# Side-chain swaps in a minibinder against a SnoaL-like protein

Target, a SnoaL-like domain-containing protein from Streptomyces: MRLTLTDPLSGTLHAFLTRHTVQERNKALALALVESANRGEPCLLTALFAPDRPLLVCDSVLADGDHVALRLTATTGTAARCLFAEFRFDGEGRITEHHTTPRADAGPPAVTDHHPLPPAPRRPQGLAER

Starting minibinder, 74 residues: NILRKYRLKLIKEIYEMLLSYLKIVAKKNGIDPKLLNEVKRALRSIYEEARKNDEKSPETVLEEMMRKVEDAAQ

Predicted starting complex, target first:
Amino acid sequence: MRLTLTDPLSGTLHAFLTRHTVQERNKALALALVESANRGEPCLLTALFAPDRPLLVCDSVLADGDHVALRLTATTGTAARCLFAEFRFDGEGRITEHHTTPRADAGPPAVTDHHPLPPAPRRPQGLAER
Amino acid sequence: NILRKYRLKLIKEIYEMLLSYLKIVAKKNGIDPKLLNEVKRALRSIYEEARKNDEKSPETVLEEMMRKVEDAAQ
């Protein structure tokens, strides 16, 4: 991209900064959830550990578009475990999807009403279903 | 509050990136120093007001600053 007074670079810069601004907002919102969980407030993250109340430390945060991923360490007493949490945001900053690994415990992954897809030839890698 | 901290950090990043952009464009295109200084003063004014006004979103700050930059690019 060339930098000139009259070229469309300012429009490209505007689009970049707009995307960057939204991604930073979404990261801040996700980190605010971690703080809420550590304060003992009901939130998306606290249901995973109920009735326990681990201390959550965010080890990394990444955003891409409307998606945010966190890597967390959850510590209860002397035990620590690693979690990954993923969130998707709408234009107003509301969480529209979330997923944690290990999953918020609603039981093992079940065959749902649409699931599984017809078997394809098995791939060499051991991809997790669902 | 983490959200307030992120707002202030982001507003500063926007301001600093736009100042860096103006420096690059001015060097490459030989912009009138008076015009460059006028735009820099306008960006600084927007930045300082945004630091005082907690209700102004980073998106609004970006739009106001981009308007000044784009008007000067005419």

The site is a long, mostly helical stretch of the target. Hydrophobic L9, L13 and L17 lie toward one end and A28, L29, L31 and A32 toward the other, with polar H14, H20, T21 and E24 along the way. The binder meets it with helices 1 and 3.

Nothing here has been made or tested; structures and outcomes alike are computed. Each variant is built from, and compared with, the incumbent, the best design so far.

## Variant 1

Would the E13H, K28V, N29H and E59N variant be preferred over the incumbent for engaging the target?

Prediction: No, the incumbent binds far better.

In the starting binder, E13 hydrogen-bonds to target H20 and E59 rests against target T21. Binder K28 has no stable partner, and N29 only grazes target L3 and T4. The variant cannot be placed reliably, so its contacts are unknown, but the two glutamates seem the likelier losses.

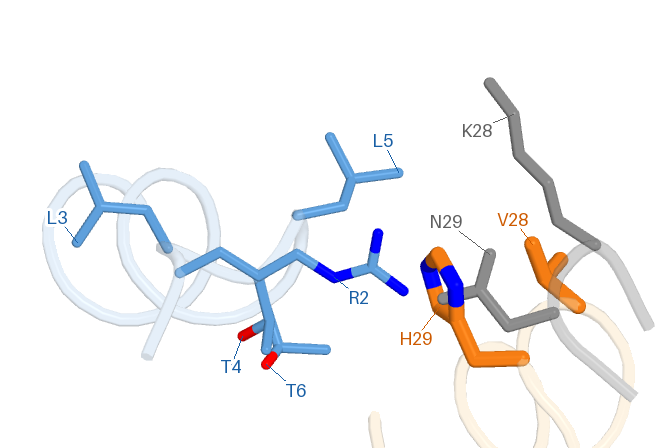
Binder swaps N29H and K28V near target L3, T4 and L5, with old side chains gray, new ones orange and target residues blue. Each close-up shows one of several predicted models, with close polar atoms joined by dashes; a bond that most other predictions lack is treated as absent in the text.

## Variant 2

Would I2E, E59Q and E63Q disrupt binding to the target?

Prediction: Yes, binding is severely disrupted.

Binder I2, at the start of helix 1, nestles against target L31, A32 and E35. A glutamate there would bring negative charge to a greasy patch beside another acid. On helix 3, the glutamines remove charge from the partners of target T21 and H14. No dependable pose emerges, and any of these changes could contribute.

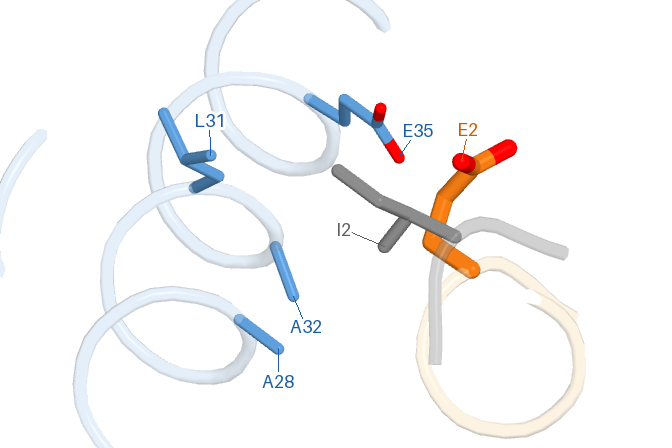
Binder swap I2E with target A28, L31, A32 and E35.

## Variant 3

Evaluate I2L, E13M and Y21G: better binder, worse binder, or equivalent?

Prediction: A much worse binder.

All three swaps lie in helix 1. Binder L2 keeps target L31 and E35 but loses A32, while M13 touches target H20 without the former hydrogen bond. Binder Y21 covers target L9 and L13, whereas glycine scarcely reaches L9. Removing the ring probably costs packing, and glycine may also loosen the helix.

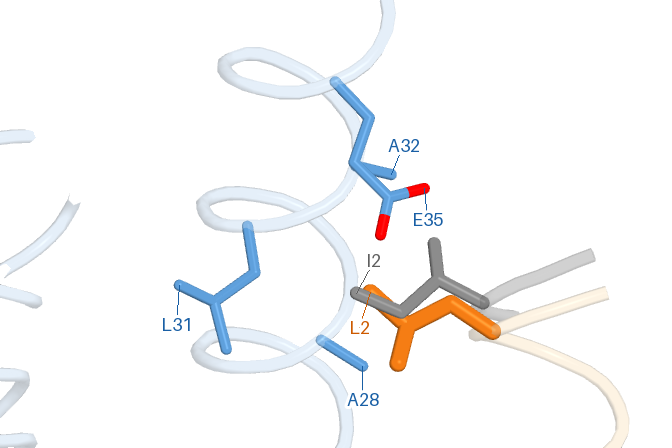
Binder swap I2L with target A28, L31, A32 and E35.

## Variant 4

Up, down, or flat: binding after E13R, E63S and M66F?

Prediction: Sharply down.

Binder R13 still meets target H20 but without a hydrogen bond, and the short S63 gives up the bond to target H14. Binder F66 lies against H14 as methionine does, while binder V25 loses target L5. The missing bonds suggest that these target histidines suit glutamate partners.

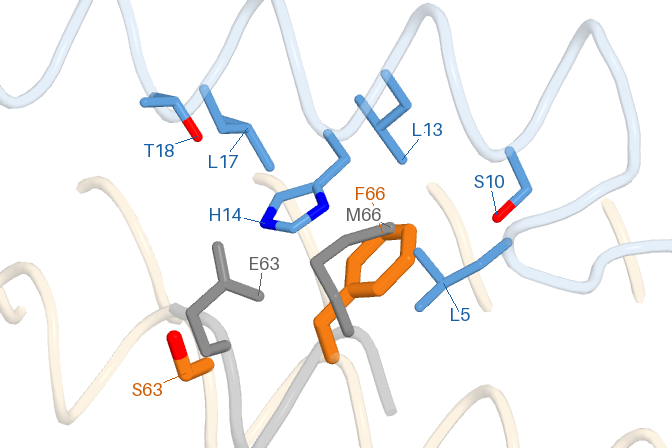
Binder swaps M66F and E63S with target S10, H14, L17 and T18.

## Variant 5

Suppose someone swaps in K9Y, I31V and M66H. Would that be an upgrade for binding?

Prediction: No, a downgrade.

Neither lysine nor tyrosine at binder position 9 holds on to the target. Loop residue V31 gains a faint touch on target L3, and binder H66 preserves methionine's contact with target H14. These small differences do not explain the decline.

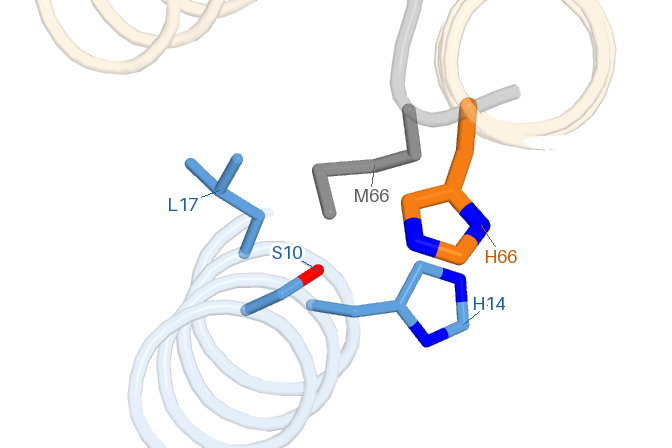
Binder swap M66H with target S10, H14 and L17.

## Variant 6

Would a variant carrying Y21K, I24V, V25W and M66Q be preferred over the incumbent?

Prediction: No, the incumbent binds much better.

In the incumbent, Y21 leans on target L9 and L13, V25 on target L5 and M66 on target H14; I24 has no lasting contact. The variant's placement is uncertain. Lysine's charge may suit the leucines poorly, and tryptophan may be too bulky to replace valine.

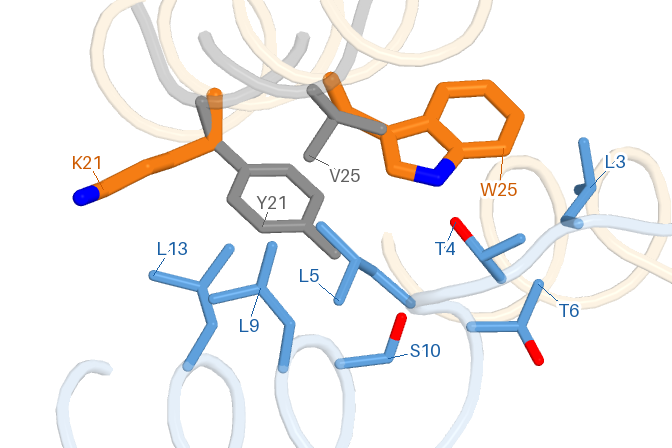
Binder swaps Y21K and V25W with target L5, L9, S10 and L13.

## Variant 7

Would L3N, L18A, Y21W and L62N disrupt binding?

Prediction: Yes, badly.

These swaps span the interface. Binder L3 normally meets target A28, L29 and A32; binder L18 and Y21 together cover target L9, L13 and L17; and binder L62 sits against target H14, L17 and T18. No reliable pose remains, plausibly because making three leucines polar or small strips away hydrophobic packing.

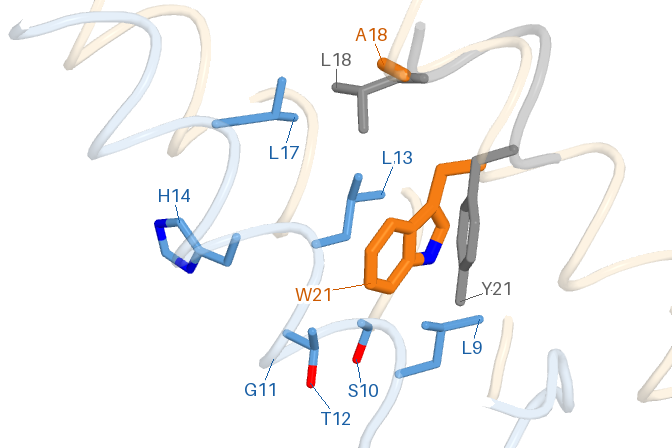
Binder swaps Y21W and L18A, overlaid on the incumbent's pose, with target L9, L13 and L17.

## Variant 8

Evaluate I2V, K9R and N29A: better binder, worse binder, or equivalent?

Prediction: A better binder.

On helix 1, R9 forms a salt bridge with target E24, where lysine has no steady partner. Binder V2 retains isoleucine's contacts with target L31, A32 and E35. Binder A29 gives up a glancing touch, and binder A73 loses target L5. Arginine's broad charged tip pairs well with a carboxylate, making the bridge a plausible source of the gain, though it is not tested alone. All three swaps carry forward.

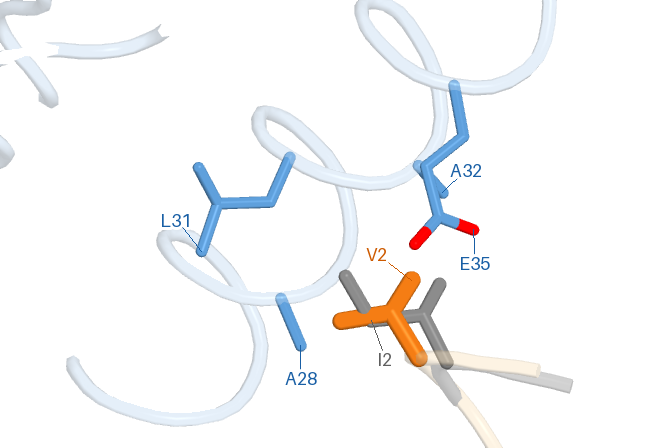
Binder swap I2V with target A28, L31, A32 and E35.

## Variant 9

Up, down, or flat: binding after E59Q, L62V, M66N and A73W?

Prediction: Far down.

Along the new incumbent's helix 3, E59 touches target T21 and forms a salt bridge with target R25, L62 meets target L17 and T18, and M66 meets target H14. Binder A73 rests on target L3, their backbones hydrogen-bonded. The variant has no trustworthy pose; lost charge and shorter side chains at 62 and 66 may undermine this helix's fit.

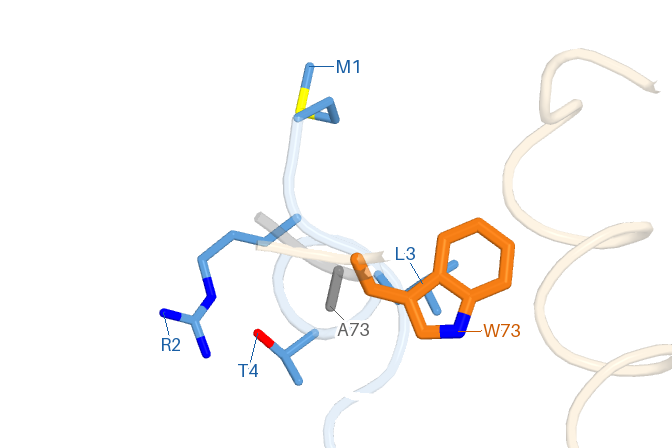
Binder swap A73W, overlaid on the incumbent's pose, with target R2, L3 and T4.

## Variant 10

Suppose someone swaps in M17I, Y21H, K52A and E59L. Would that be an upgrade?

Prediction: Yes, an upgrade.

Binder L59 gives up the salt bridge to target R25 but lies against target T21 and V22, whose methyl groups suit leucine. Binder H21 trades tyrosine's hydrogen bond to target D7 and contact with S10 for target L9, keeping L13. Binder I17 keeps target L17 but loses F16, and position 52 stays out of contact. Binder Y6 also gains a hydrogen bond to the backbone of target T21. Nonpolar packing at 59 may help, but the credit belongs to the set, and all four swaps carry forward.

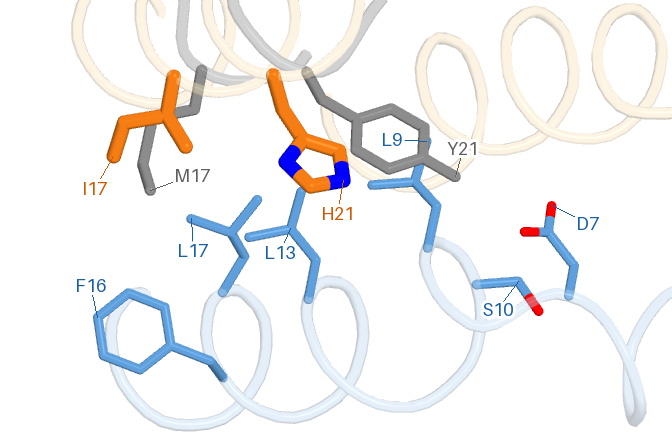
Binder swaps Y21H and M17I with target D7, L9, L13, F16 and L17.

## Variant 11

Would the R9I, E13L, P58A and A73S variant be preferred over the incumbent?

Prediction: No, the incumbent binds far better.

Isoleucine and leucine cannot reproduce binder R9's salt bridge to target E24 or E13's hydrogen bond to target H20. Binder P58 only brushes target T21, and A73 now has no stable contact. The polar losses therefore seem the likelier cause, although the variant cannot be positioned with confidence.

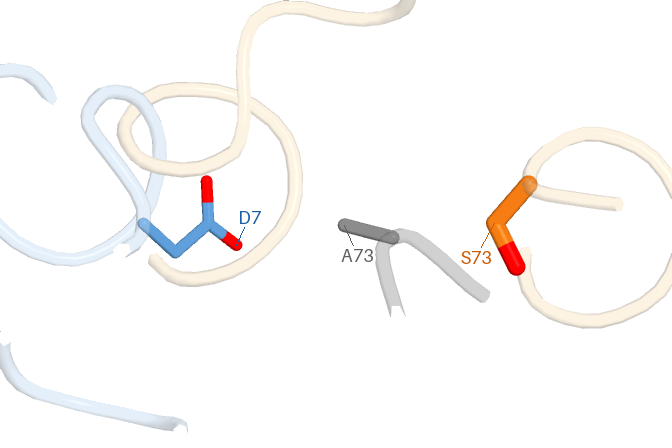
Binder swap A73S, overlaid on the incumbent's pose, with target D7.

## Variant 12

Would N1L, L59M and L62P disrupt binding?

Prediction: Yes, severely.

Binder N1 hardly reaches target E35, while L59 meets target T21 and V22 and L62 meets target H14, L17 and T18. The variant finds no convincing pose. Proline is the main suspect, since it removes leucine's packing surface and cannot donate the backbone hydrogen bond that would support helix 3.

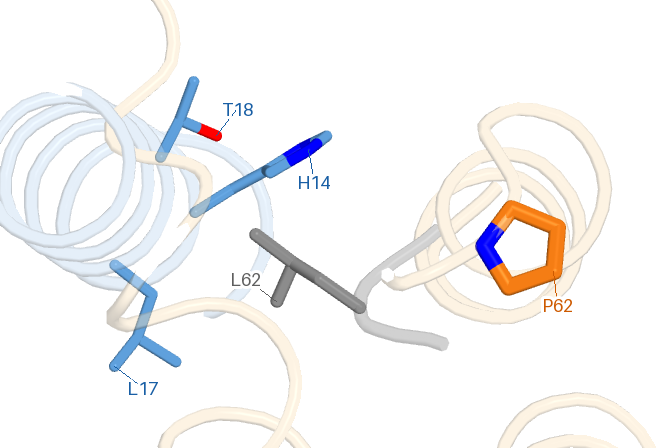
Binder swap L62P, overlaid on the incumbent's pose, with target H14, L17 and T18.

## Variant 13

Evaluate R9K, L10N, E13Q and P58N: better binder, worse binder, or equivalent?

Prediction: A far worse binder.

Binder R9, L10 and E13 hold the middle of the site, with leucine against target T21 and E24 between the two polar links; binder P58 is peripheral. The new contacts are unresolved. Lysine makes no steady contact here in the starting design, and asparagine offers less nonpolar surface than leucine, so several losses may add up.

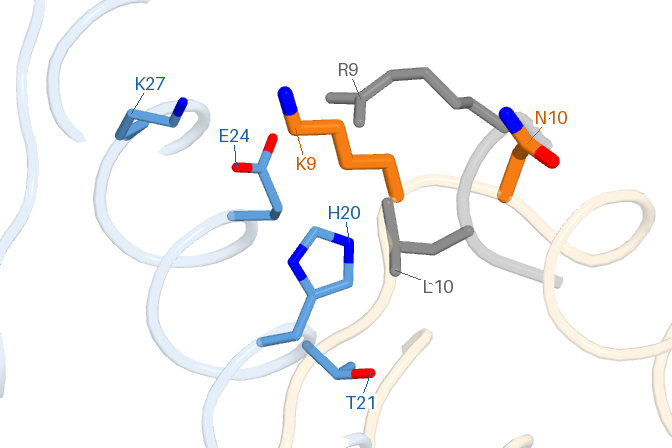
Binder swaps L10N and R9K, overlaid on the incumbent's pose, with target H20, T21 and E24.

## Variant 14

Up, down, or flat: binding after V2N, E13N, M66N and E70L?

Prediction: Steeply down.

Binder V2 sits among target A28, L31, A32 and E35, its backbone hydrogen-bonded to E35. Asparagine may be too polar there, and too short to replace binder E13 and M66 against target H20 and H14. Binder E70 only skims H14. Without a reliable pose, these explanations remain tentative.

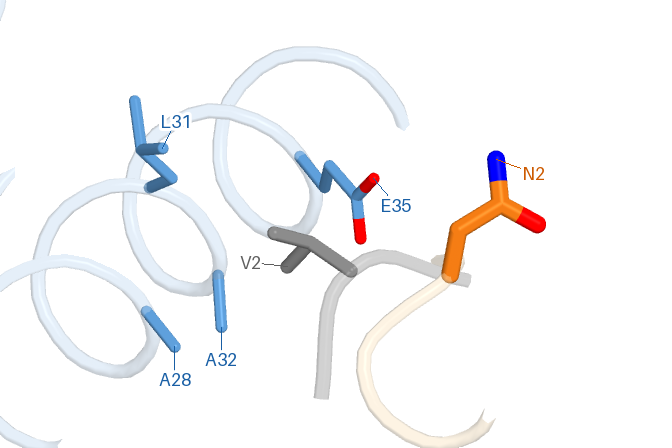
Binder swap V2N, overlaid on the incumbent's pose, with target A28, L31, A32 and E35.

## Variant 15

Suppose someone swaps in L3V, L10F, P58D and L62R. Would that be an upgrade?

Prediction: No, a large downgrade.

Binder L3 fits against target A28, L29 and A32, and L10 against target T21 and E24. Their replacements stay hydrophobic but change shape. Binder R62 brings a long, charged side chain to leucine's place beside target H14, L17 and T18, and D58 adds charge at the rim. The variant's pose is unclear, so poor fit and misplaced charge are both possible.

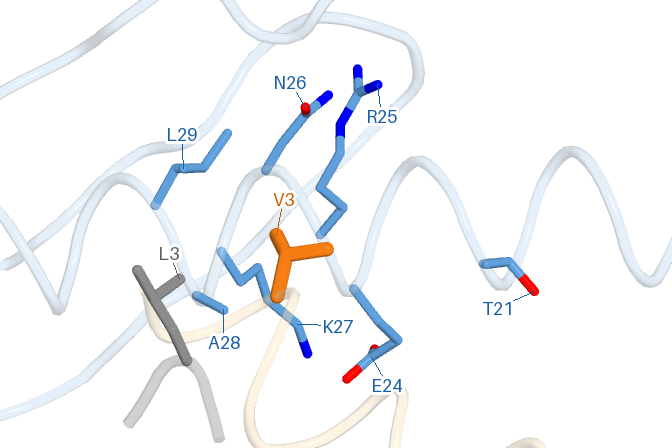
Binder swap L3V, overlaid on the incumbent's pose, with target R25, A28 and L29.

## Variant 16

Would the Y6T, D32S, R41A and R51K variant be preferred over the incumbent?

Prediction: Yes, it binds better.

On helix 1, Y6 contacts target E24, R25 and A28 and hydrogen-bonds to the backbone of target T21. The smaller T6 keeps only E24 and A28. Binder position 32, in a loop, and positions 41 and 51, in helix 2, have no stable target contact before or after. The contacts do not explain the gain. All four swaps carry forward.

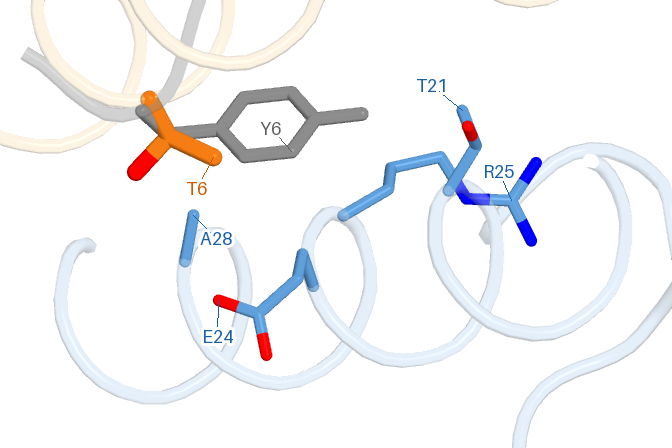
Binder swap Y6T with target T21, E24, R25 and A28.

## Which design comes out on top?

Variant 16 is the overall best, with a confidently modelled interface and predicted binding far better than the start. It carries I2V, Y6T, K9R, M17I, Y21H, N29A, D32S, R41A, R51K, K52A and E59L.

Final sequence: NVLRKTRLRLIKEIYEILLSHLKIVAKKAGISPKLLNEVKAALRSIYEEAKANDEKSPLTVLEEMMRKVEDAAQ

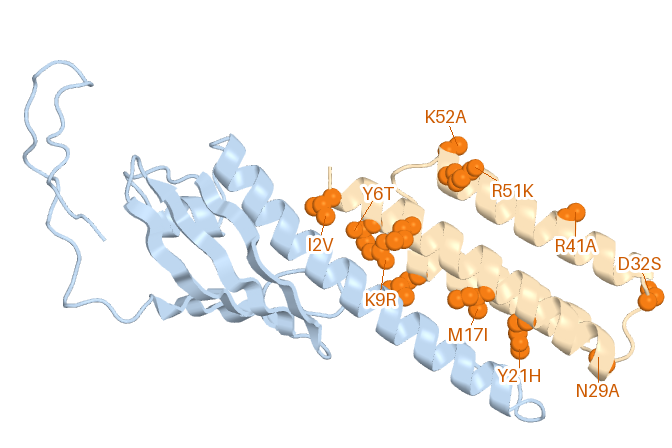
The final complex, with the target pale blue, the binder pale orange and side chains that differ from the start as orange spheres.

## What does this target want from a binder?

The predictions favor hydrophobic packing at both ends of the site and polar links in the middle. Because swaps always come in groups, each position's preference is an inference.

On helix 1, they favor aliphatic V2 and L3 against the target's A28 to A32 patch, with room for a small T6 alongside. Binder L10 covers target T21 and E24, flanked by positive R9 for target E24 and acidic E13 for target H20. Hydrophobic I17 and L18 meet target L17, while the ring of binder H21 covers target L9 and L13 and hydrogen-bonds to target S10.

On helix 3, they favor leucines at 59 and 62 along target H14 to V22, with E63 hydrogen-bonding to H14 and flexible M66 resting against it.

The predictions discourage replacing binder L3, L10, E13, L62, E63 or M66, since every variant that does so falls behind. They also argue against polar side chains at position 2, and against glycine or proline in place of a helix's packing residues.